Side-chain requirements of a minibinder directed against a bacterial tRNA methyltransferase

The target is a bacterial tRNA methyltransferase, represented here by a sequence that may be a single domain of the protein.

Target sequence: MSNVKEKASGEIKIDDSVDLSGEVCPMTFVLTKMRLDELKPGQHLEVILPSGEPMRNVPISVKEEGHKILKVEKMGNMFRLIIEKS

The binding site is largely helical. On the target, a loop carrying Glu23, Val24 and Cys25 leads into a mostly nonpolar helical surface formed by Pro26, Met27, Phe29, Val30, Leu31, Lys33 and Met34. Beside it lies a more polar, acidic stretch comprising Glu53, Asn57, Ile60, Ser61, Glu64 and Glu65. The design directed against this site is a minibinder of 93 residues.

Starting sequence: SLEEIRKRRRLRDHLRMLRQFAAYAVKAIAAAEEKLKETKDKEKRRKLRKVIKDIKQLRKDIKKALKEQESELVDRVYDEAAKLFLERYKLMQ

In silico complex, binder last:
Amino acid sequence: MSNVKEKASGEIKIDDSVDLSGEVCPMTFVLTKMRLDELKPGQHLEVILPSGEPMRNVPISVKEEGHKILKVEKMGNMFRLIIEKS
Amino acid sequence: SLEEIRKRRRLRDHLRMLRQFAAYAVKAIAAAEEKLKETKDKEKRRKLRKVIKDIKQLRKDIKKALKEQESELVDRVYDEAAKLFLERYKLMQ
């Protein structure tokens, strides 16, 4: 069964996913950037980030590079971001 | 102007990230030196030595960028930092 919560309910299609909850700044940004660089424009990256400095820095930095943040969802002590590659 | 405001925000955000890169560099160098001790492959050892040397130089470049706060210099050092830490990350695998 495919990832129903991502596809069957009209949710945003996820082209790549990475869990960075165990990383710290600046590596959370570096690894997010690496994954975005591997995507084509219009594709979507799901990133799991810990709270704190990663959640301040990663959104700012990806927007500065021209990408869009389509969704931010708090998941306990972590955050789920969906980023659209510009 | 609005363009000047946007440029100042970009510079501020990049300076913040450079401080994060500088703080992380100390631990990154130490970890890479430990990885070098257990690495036997000659080519990987050469790459590890080079990235350690380059991150040590990066620390100096970041210090200069943080002092001068010129947008072109800050952007170049920011891009170099991201590149070097990614390279180190791949070598640590």

The binder engages the target through its first and third helices. On the first, Arg10, Asp13, Arg16 and Gln20 mainly face the polar stretch, Met17 spans both regions, and Phe21 and Tyr24 lie against the nonpolar surface. The third adds Tyr78, Leu86 and Tyr89 to the nonpolar side. Every effect on binding described here, like every structure, comes from a model's prediction rather than from measurement. Each design is made from the current lead, the best sequence up to that point, and compared with it.

The first design combines Phe21→Ile and Tyr78→Val, and it is expected to be a far weaker binder than the starting sequence. In the lead, binder Phe21 rests on target Pro26 and Val30, while binder Tyr78 meets target Phe29. The variant cannot be placed reliably on the target. Smaller, β-branched side chains probably fail to fill the space of the rings, although this design cannot apportion the loss between them.

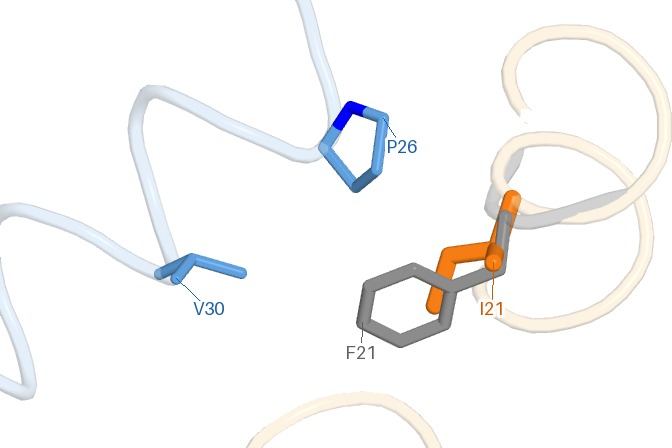
Phe21→Ile is overlaid on the lead's pose near target Pro26 and Val30, with the old side chain in gray, the new one in orange and target residues in blue. Dashes in these pictures mark polar contacts in a single prediction; a bond that most other predictions lack is treated as absent in the text.

Pairing Phe21→Asn with Tyr24→Phe is predicted to destabilize the complex severely. Binder Tyr24 ordinarily covers target Val24, Pro26 and Met27, a helical turn from Phe21, but the variant has no dependable binding geometry. A small polar amide seems poorly suited to the nonpolar site of Phe21, though the missing tyrosine hydroxyl could also contribute.

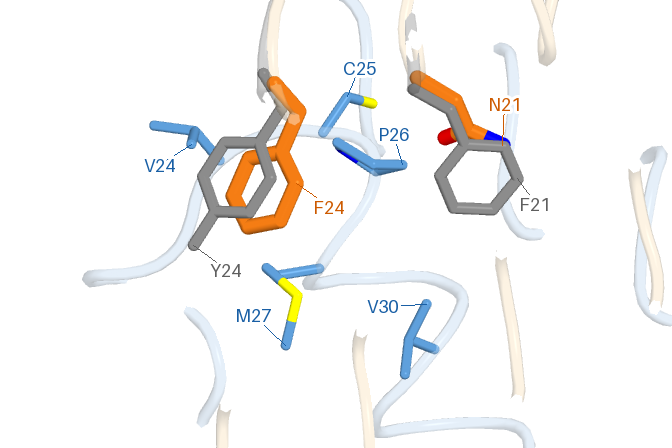
Phe21→Asn and Tyr24→Phe are overlaid on the lead's pose beside target Val24, Cys25, Pro26, Met27 and Val30.

Made alone, Phe21→Ile scores far below the current lead. The ring's packing against target Pro26 and Val30 gives way to an uncertain placement of the whole binder. This substitution is therefore sufficient for a large loss, and since isoleucine is also hydrophobic, the site appears to depend on the size or flat shape of phenylalanine.

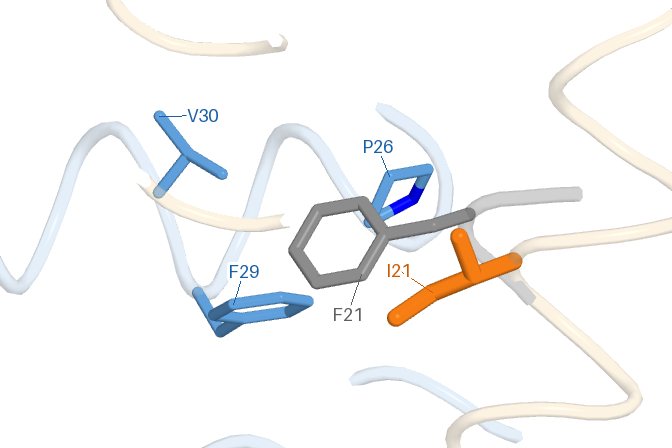
Phe21→Ile is shown with target Pro26, Phe29 and Val30.

With Asp13→Tyr and Phe21→Glu, the modelled interface deteriorates. Binder Tyr13 keeps the aspartate's contact with target Ile60, removes a negative charge near Glu64, and hydrogen bonds to Ser61 and the Asn57 backbone. Binder Glu21 touches target Pro26 but not Val30. Elsewhere, binder Arg16 gains a salt bridge to target Glu53, while binder Met17 leaves target Pro26 and Phe29. Lost nonpolar packing plausibly outweighs the polar gains, but the two substitutions cannot be separated here.

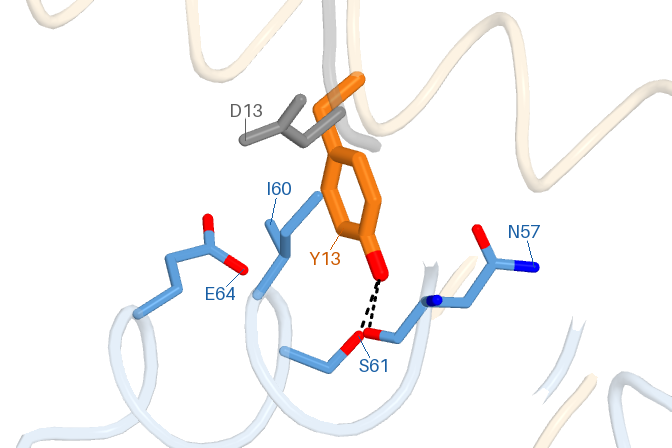
Asp13→Tyr is shown with target Asn57, Ile60, Ser61 and Glu64.

The substitution Tyr78→Glu, on the third helix, is expected to give a much weaker binder. It removes the ring that lies against target Phe29, and no reliable complex emerges. A carboxylate is presumably a poor partner for that phenyl group, particularly with target Glu65 nearby.

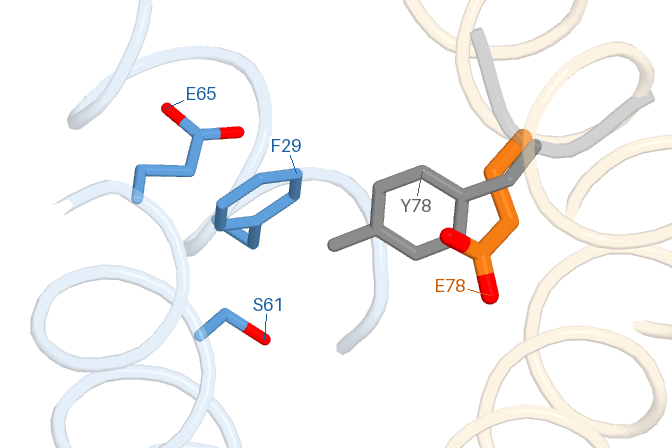
Tyr78→Glu is overlaid on the lead's pose near target Phe29, Ser61 and Glu65.

On the first helix, Gln20→Glu is predicted to stabilize the complex. The glutamine touches target Cys25 and hydrogen bonds to Glu53. The glutamate keeps Cys25 and reaches target Pro26, but exchanges the hydrogen bond for a like charge close to Glu53. That exchange would normally be unfavorable, so the contacts do not readily explain the gain. This design becomes the current lead, and Glu20 is carried forward.

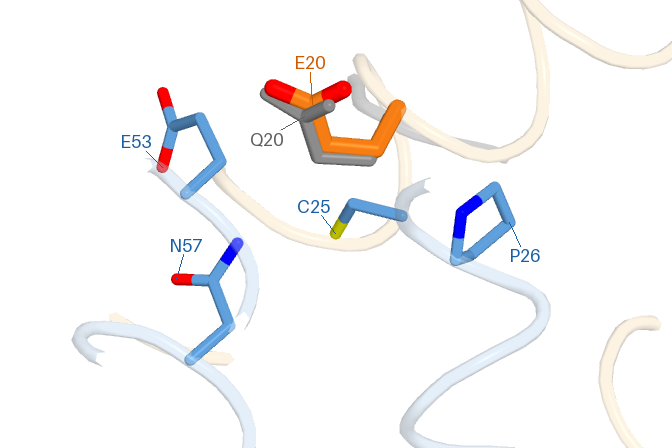
Gln20→Glu is shown with target Cys25, Pro26, Glu53 and Asn57.

When Asp13→Asn and Lys90→Leu are introduced together, the modelled interface improves. Binder Asn13 retains the contact with target Ile60, adds one with Glu64 and hydrogen bonds to Ser61. Binder Arg16 settles against target Asn57, although binder Arg10 loses its salt bridge to Glu64. On the third helix, Lys90 only grazes target Met34, and Leu90 makes no lasting contact. A neutral amide beside the acidic stretch is an attractive explanation, but neither substitution is tested alone. Both pass into the current lead.

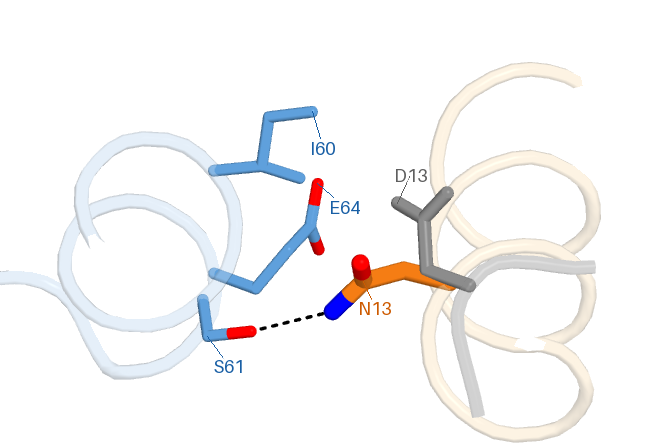
Asp13→Asn is shown with target Ile60, Ser61 and Glu64.

A design carrying Arg12→Pro scores far below this lead. Neither residue has a persistent contact with the target, yet the interface shifts: binder Phe21 loses target Val30, while binder Phe85 and Tyr89 gain contacts with target Pro26 and Glu23, respectively. Proline cannot donate a backbone hydrogen bond, and it probably distorts the first helix, which carries much of the binding surface.

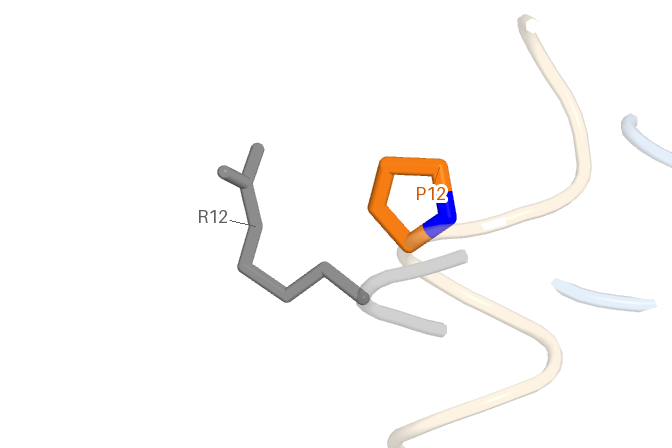
Arg12→Pro is shown with no target residue near enough to be drawn.

Arg88→Phe, on the third helix, is predicted to destabilize the complex. This position also has no steady contact with the target before or after, but binder Arg16 parts from target Asn57 and binder Leu86 from target Val30. The effect appears indirect, and the contacts do not reveal how it arises.

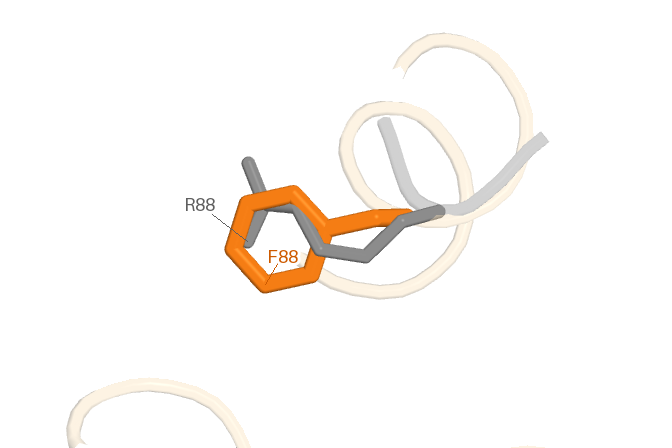
Arg88→Phe is shown without target residues, none being within drawing range.

After Tyr24→Phe, the modelled interface is about as good as before, and the lead is retained. The phenyl ring still lies on target Pro26 and Met27, though it no longer reaches Val24. The hydroxyl thus seems dispensable, which suggests that Phe21→Asn is the main liability in the earlier paired design.

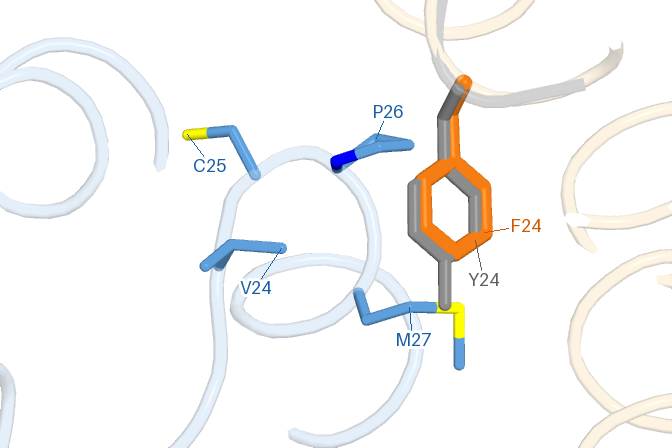
Tyr24→Phe is shown with target Val24, Cys25, Pro26 and Met27.

At the same position, Tyr24→Trp yields what is expected to be a weaker binder. Tryptophan touches target Val24, Pro26 and Met27 just as tyrosine does, so the identity of its neighbors does not account for the difference. The bulkier indole may fit this junction of loop and helix less well than a single ring.

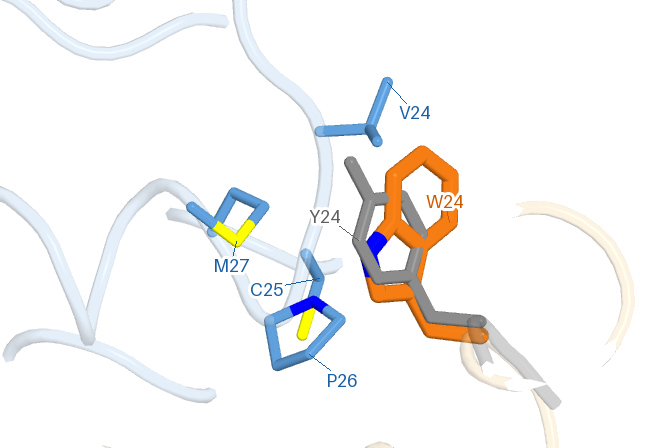
Tyr24→Trp is shown beside target Val24, Cys25, Pro26 and Met27.

With Phe85→Arg, the modelled interface deteriorates sharply. In the lead, this third-helix phenylalanine only brushes target Met27, yet the variant cannot be positioned with any certainty. A charged group may be unwelcome at the edge of the nonpolar surface, or the ring may support the binder's own fold. Slight contact with the target evidently does not make a position free to change.

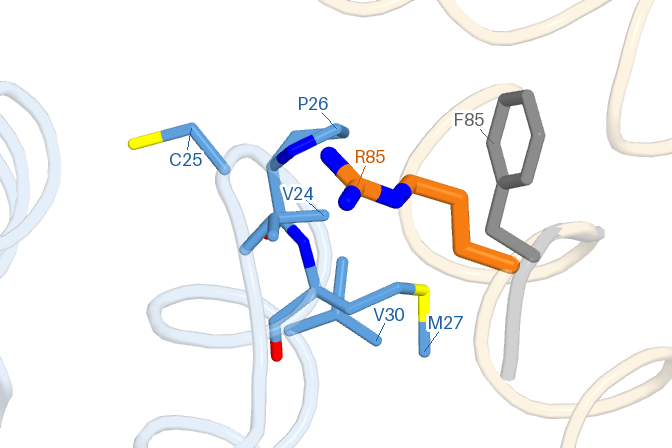
Phe85→Arg is overlaid on the lead's pose near target Val24, Cys25, Pro26, Met27 and Val30.

The Asn13→Tyr design scores below the current lead. Tyrosine preserves the contacts with target Ile60 and Glu64 and the hydrogen bond to Ser61, against which it now also packs. Binder Arg16 and Met17, however, both lose target Asn57, which instead hydrogen bonds to binder Glu20. The larger side chain may satisfy its own surroundings at the expense of its neighbors on the helix.

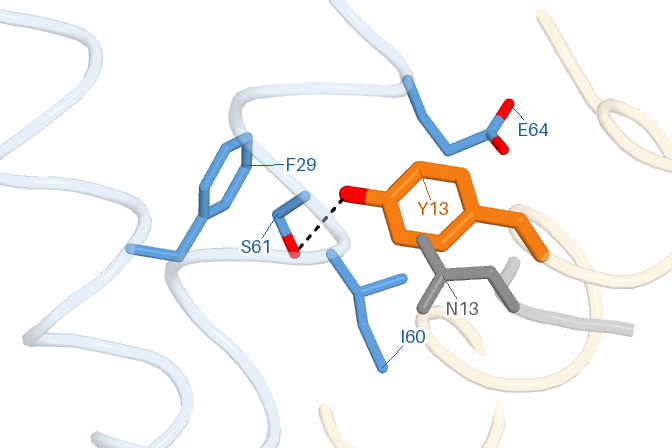
Asn13→Tyr is shown with target Phe29, Ile60, Ser61 and Glu64.

Leu86→Ile leaves the predicted stability of the complex essentially unchanged and is not carried forward. Both isomers reach from the third helix to target Val30 and Met34. Binder Ala82 gains a contact with target Lys33, and binder Phe85 one with target Val30, without evident benefit. This part of the surface appears to accept either aliphatic shape.

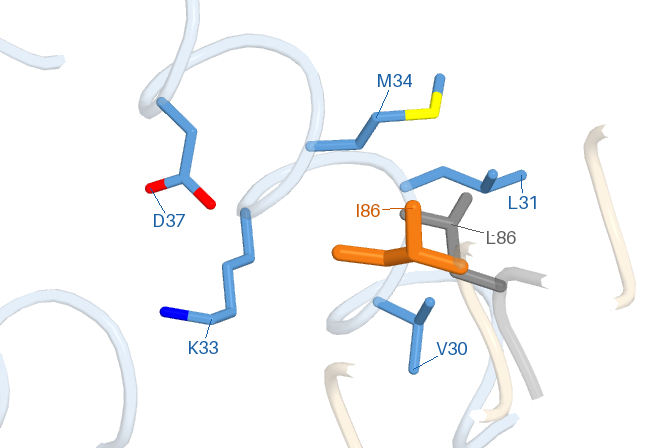
Leu86→Ile is shown with target Val30, Leu31, Lys33 and Met34.

Back on the first helix, Phe21→Tyr is predicted to destabilize the complex greatly. The ring keeps target Pro26 but loses Val30, and new contacts from binder Phe85 to target Pro26 and binder Tyr89 to target Glu23 do not compensate. Since only a hydroxyl is added, the site probably lacks either the room or a hydrogen-bonding partner for it. Together with the isoleucine result, this points to a need for both the shape and the nonpolar character of phenylalanine.

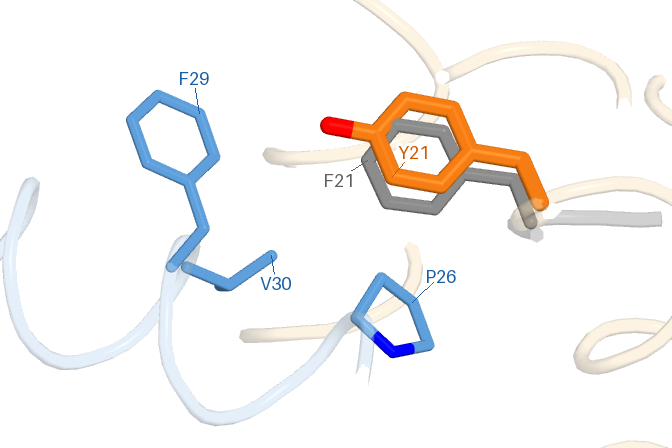
Phe21→Tyr is shown with target Pro26, Phe29 and Val30.

The combination of Glu20→Met and Leu86→Val scores about level with the current lead, which stays in place. Binder Met20 removes the like charge near target Glu53 and lies along Cys25, Glu53 and Asn57. The shorter binder Val86 holds target Met34 but not Val30. Among other shifts, binder Arg16 and Tyr78 form hydrogen bonds to target Ser61 and Glu65, respectively, and binder Asn13 leaves target Ile60. The substitutions may each be neutral, or their effects may cancel.

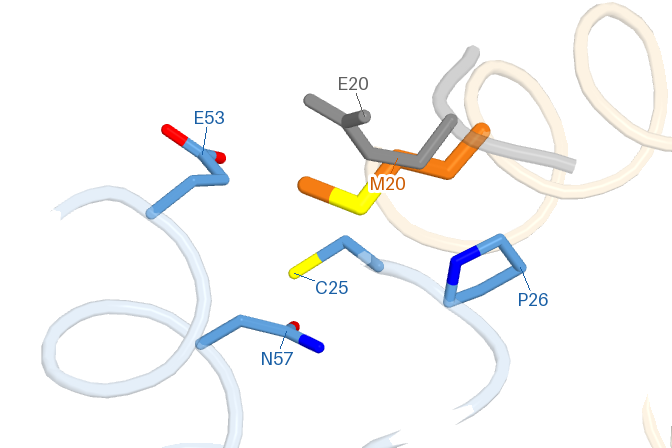
Glu20→Met is shown with target Cys25, Pro26, Glu53 and Asn57.

The design with Ala82→Leu, on the third helix, is expected to be a stronger binder. Whereas alanine scarcely reaches target Val30, leucine extends to Phe29 and Lys33. Binder Phe85 now sits against target Met27, and binder Tyr78 gives up its contact with Phe29. Leucine probably fills an underused space between the phenyl ring and the aliphatic part of the lysine, taking over some of the role of Tyr78. The substitution is kept.

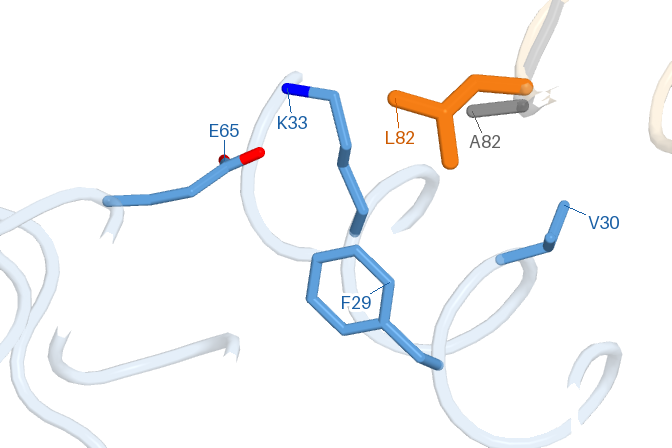
Ala82→Leu is shown with target Phe29, Val30, Lys33 and Glu65.

This last design is the best overall. It carries Asp13→Asn, Gln20→Glu, Ala82→Leu and Lys90→Leu, has a confidently modelled interface, and is expected to be a far stronger binder than the starting sequence.

Final sequence: SLEEIRKRRRLRNHLRMLREFAAYAVKAIAAAEEKLKETKDKEKRRKLRKVIKDIKQLRKDIKKALKEQESELVDRVYDEALKLFLERYLLMQ

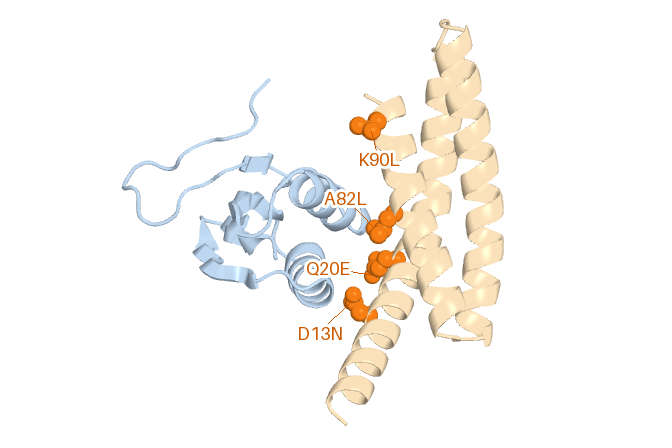
The whole final complex is shown with the target in pale blue, the binder in pale orange and the side chains that differ from the start as orange spheres.

Taken together, the predictions favor a binder that covers the target's nonpolar surface, from Val24 to Met34, with closely fitted hydrophobic side chains. Binder position 21 favors phenylalanine against target Pro26 and Val30 over every alternative tried. Position 24 suits a single aromatic ring, position 82 favors leucine over alanine, and position 86 accepts leucine or isoleucine. Binder Met17, Phe85 and Tyr89 complete this face, although Met17 and Tyr89 are never varied. Opposite the polar stretch, the favored design places a compact, neutral asparagine at position 13, hydrogen bonded to target Ser61, with the caveat that it enters together with Leu90. At position 20, glutamate is preferred to glutamine for reasons that remain unclear, and methionine is tolerated alongside Val86.

The predictions disfavor replacing binder Phe21, even with tyrosine, and likewise tryptophan at position 24, tyrosine in place of Asn13, and the charged replacements tried for Tyr78 and Phe85. They also argue for care away from the contact surface, where proline within the first helix and phenylalanine in place of Arg88 both weaken predicted binding without making any steady contact with the target.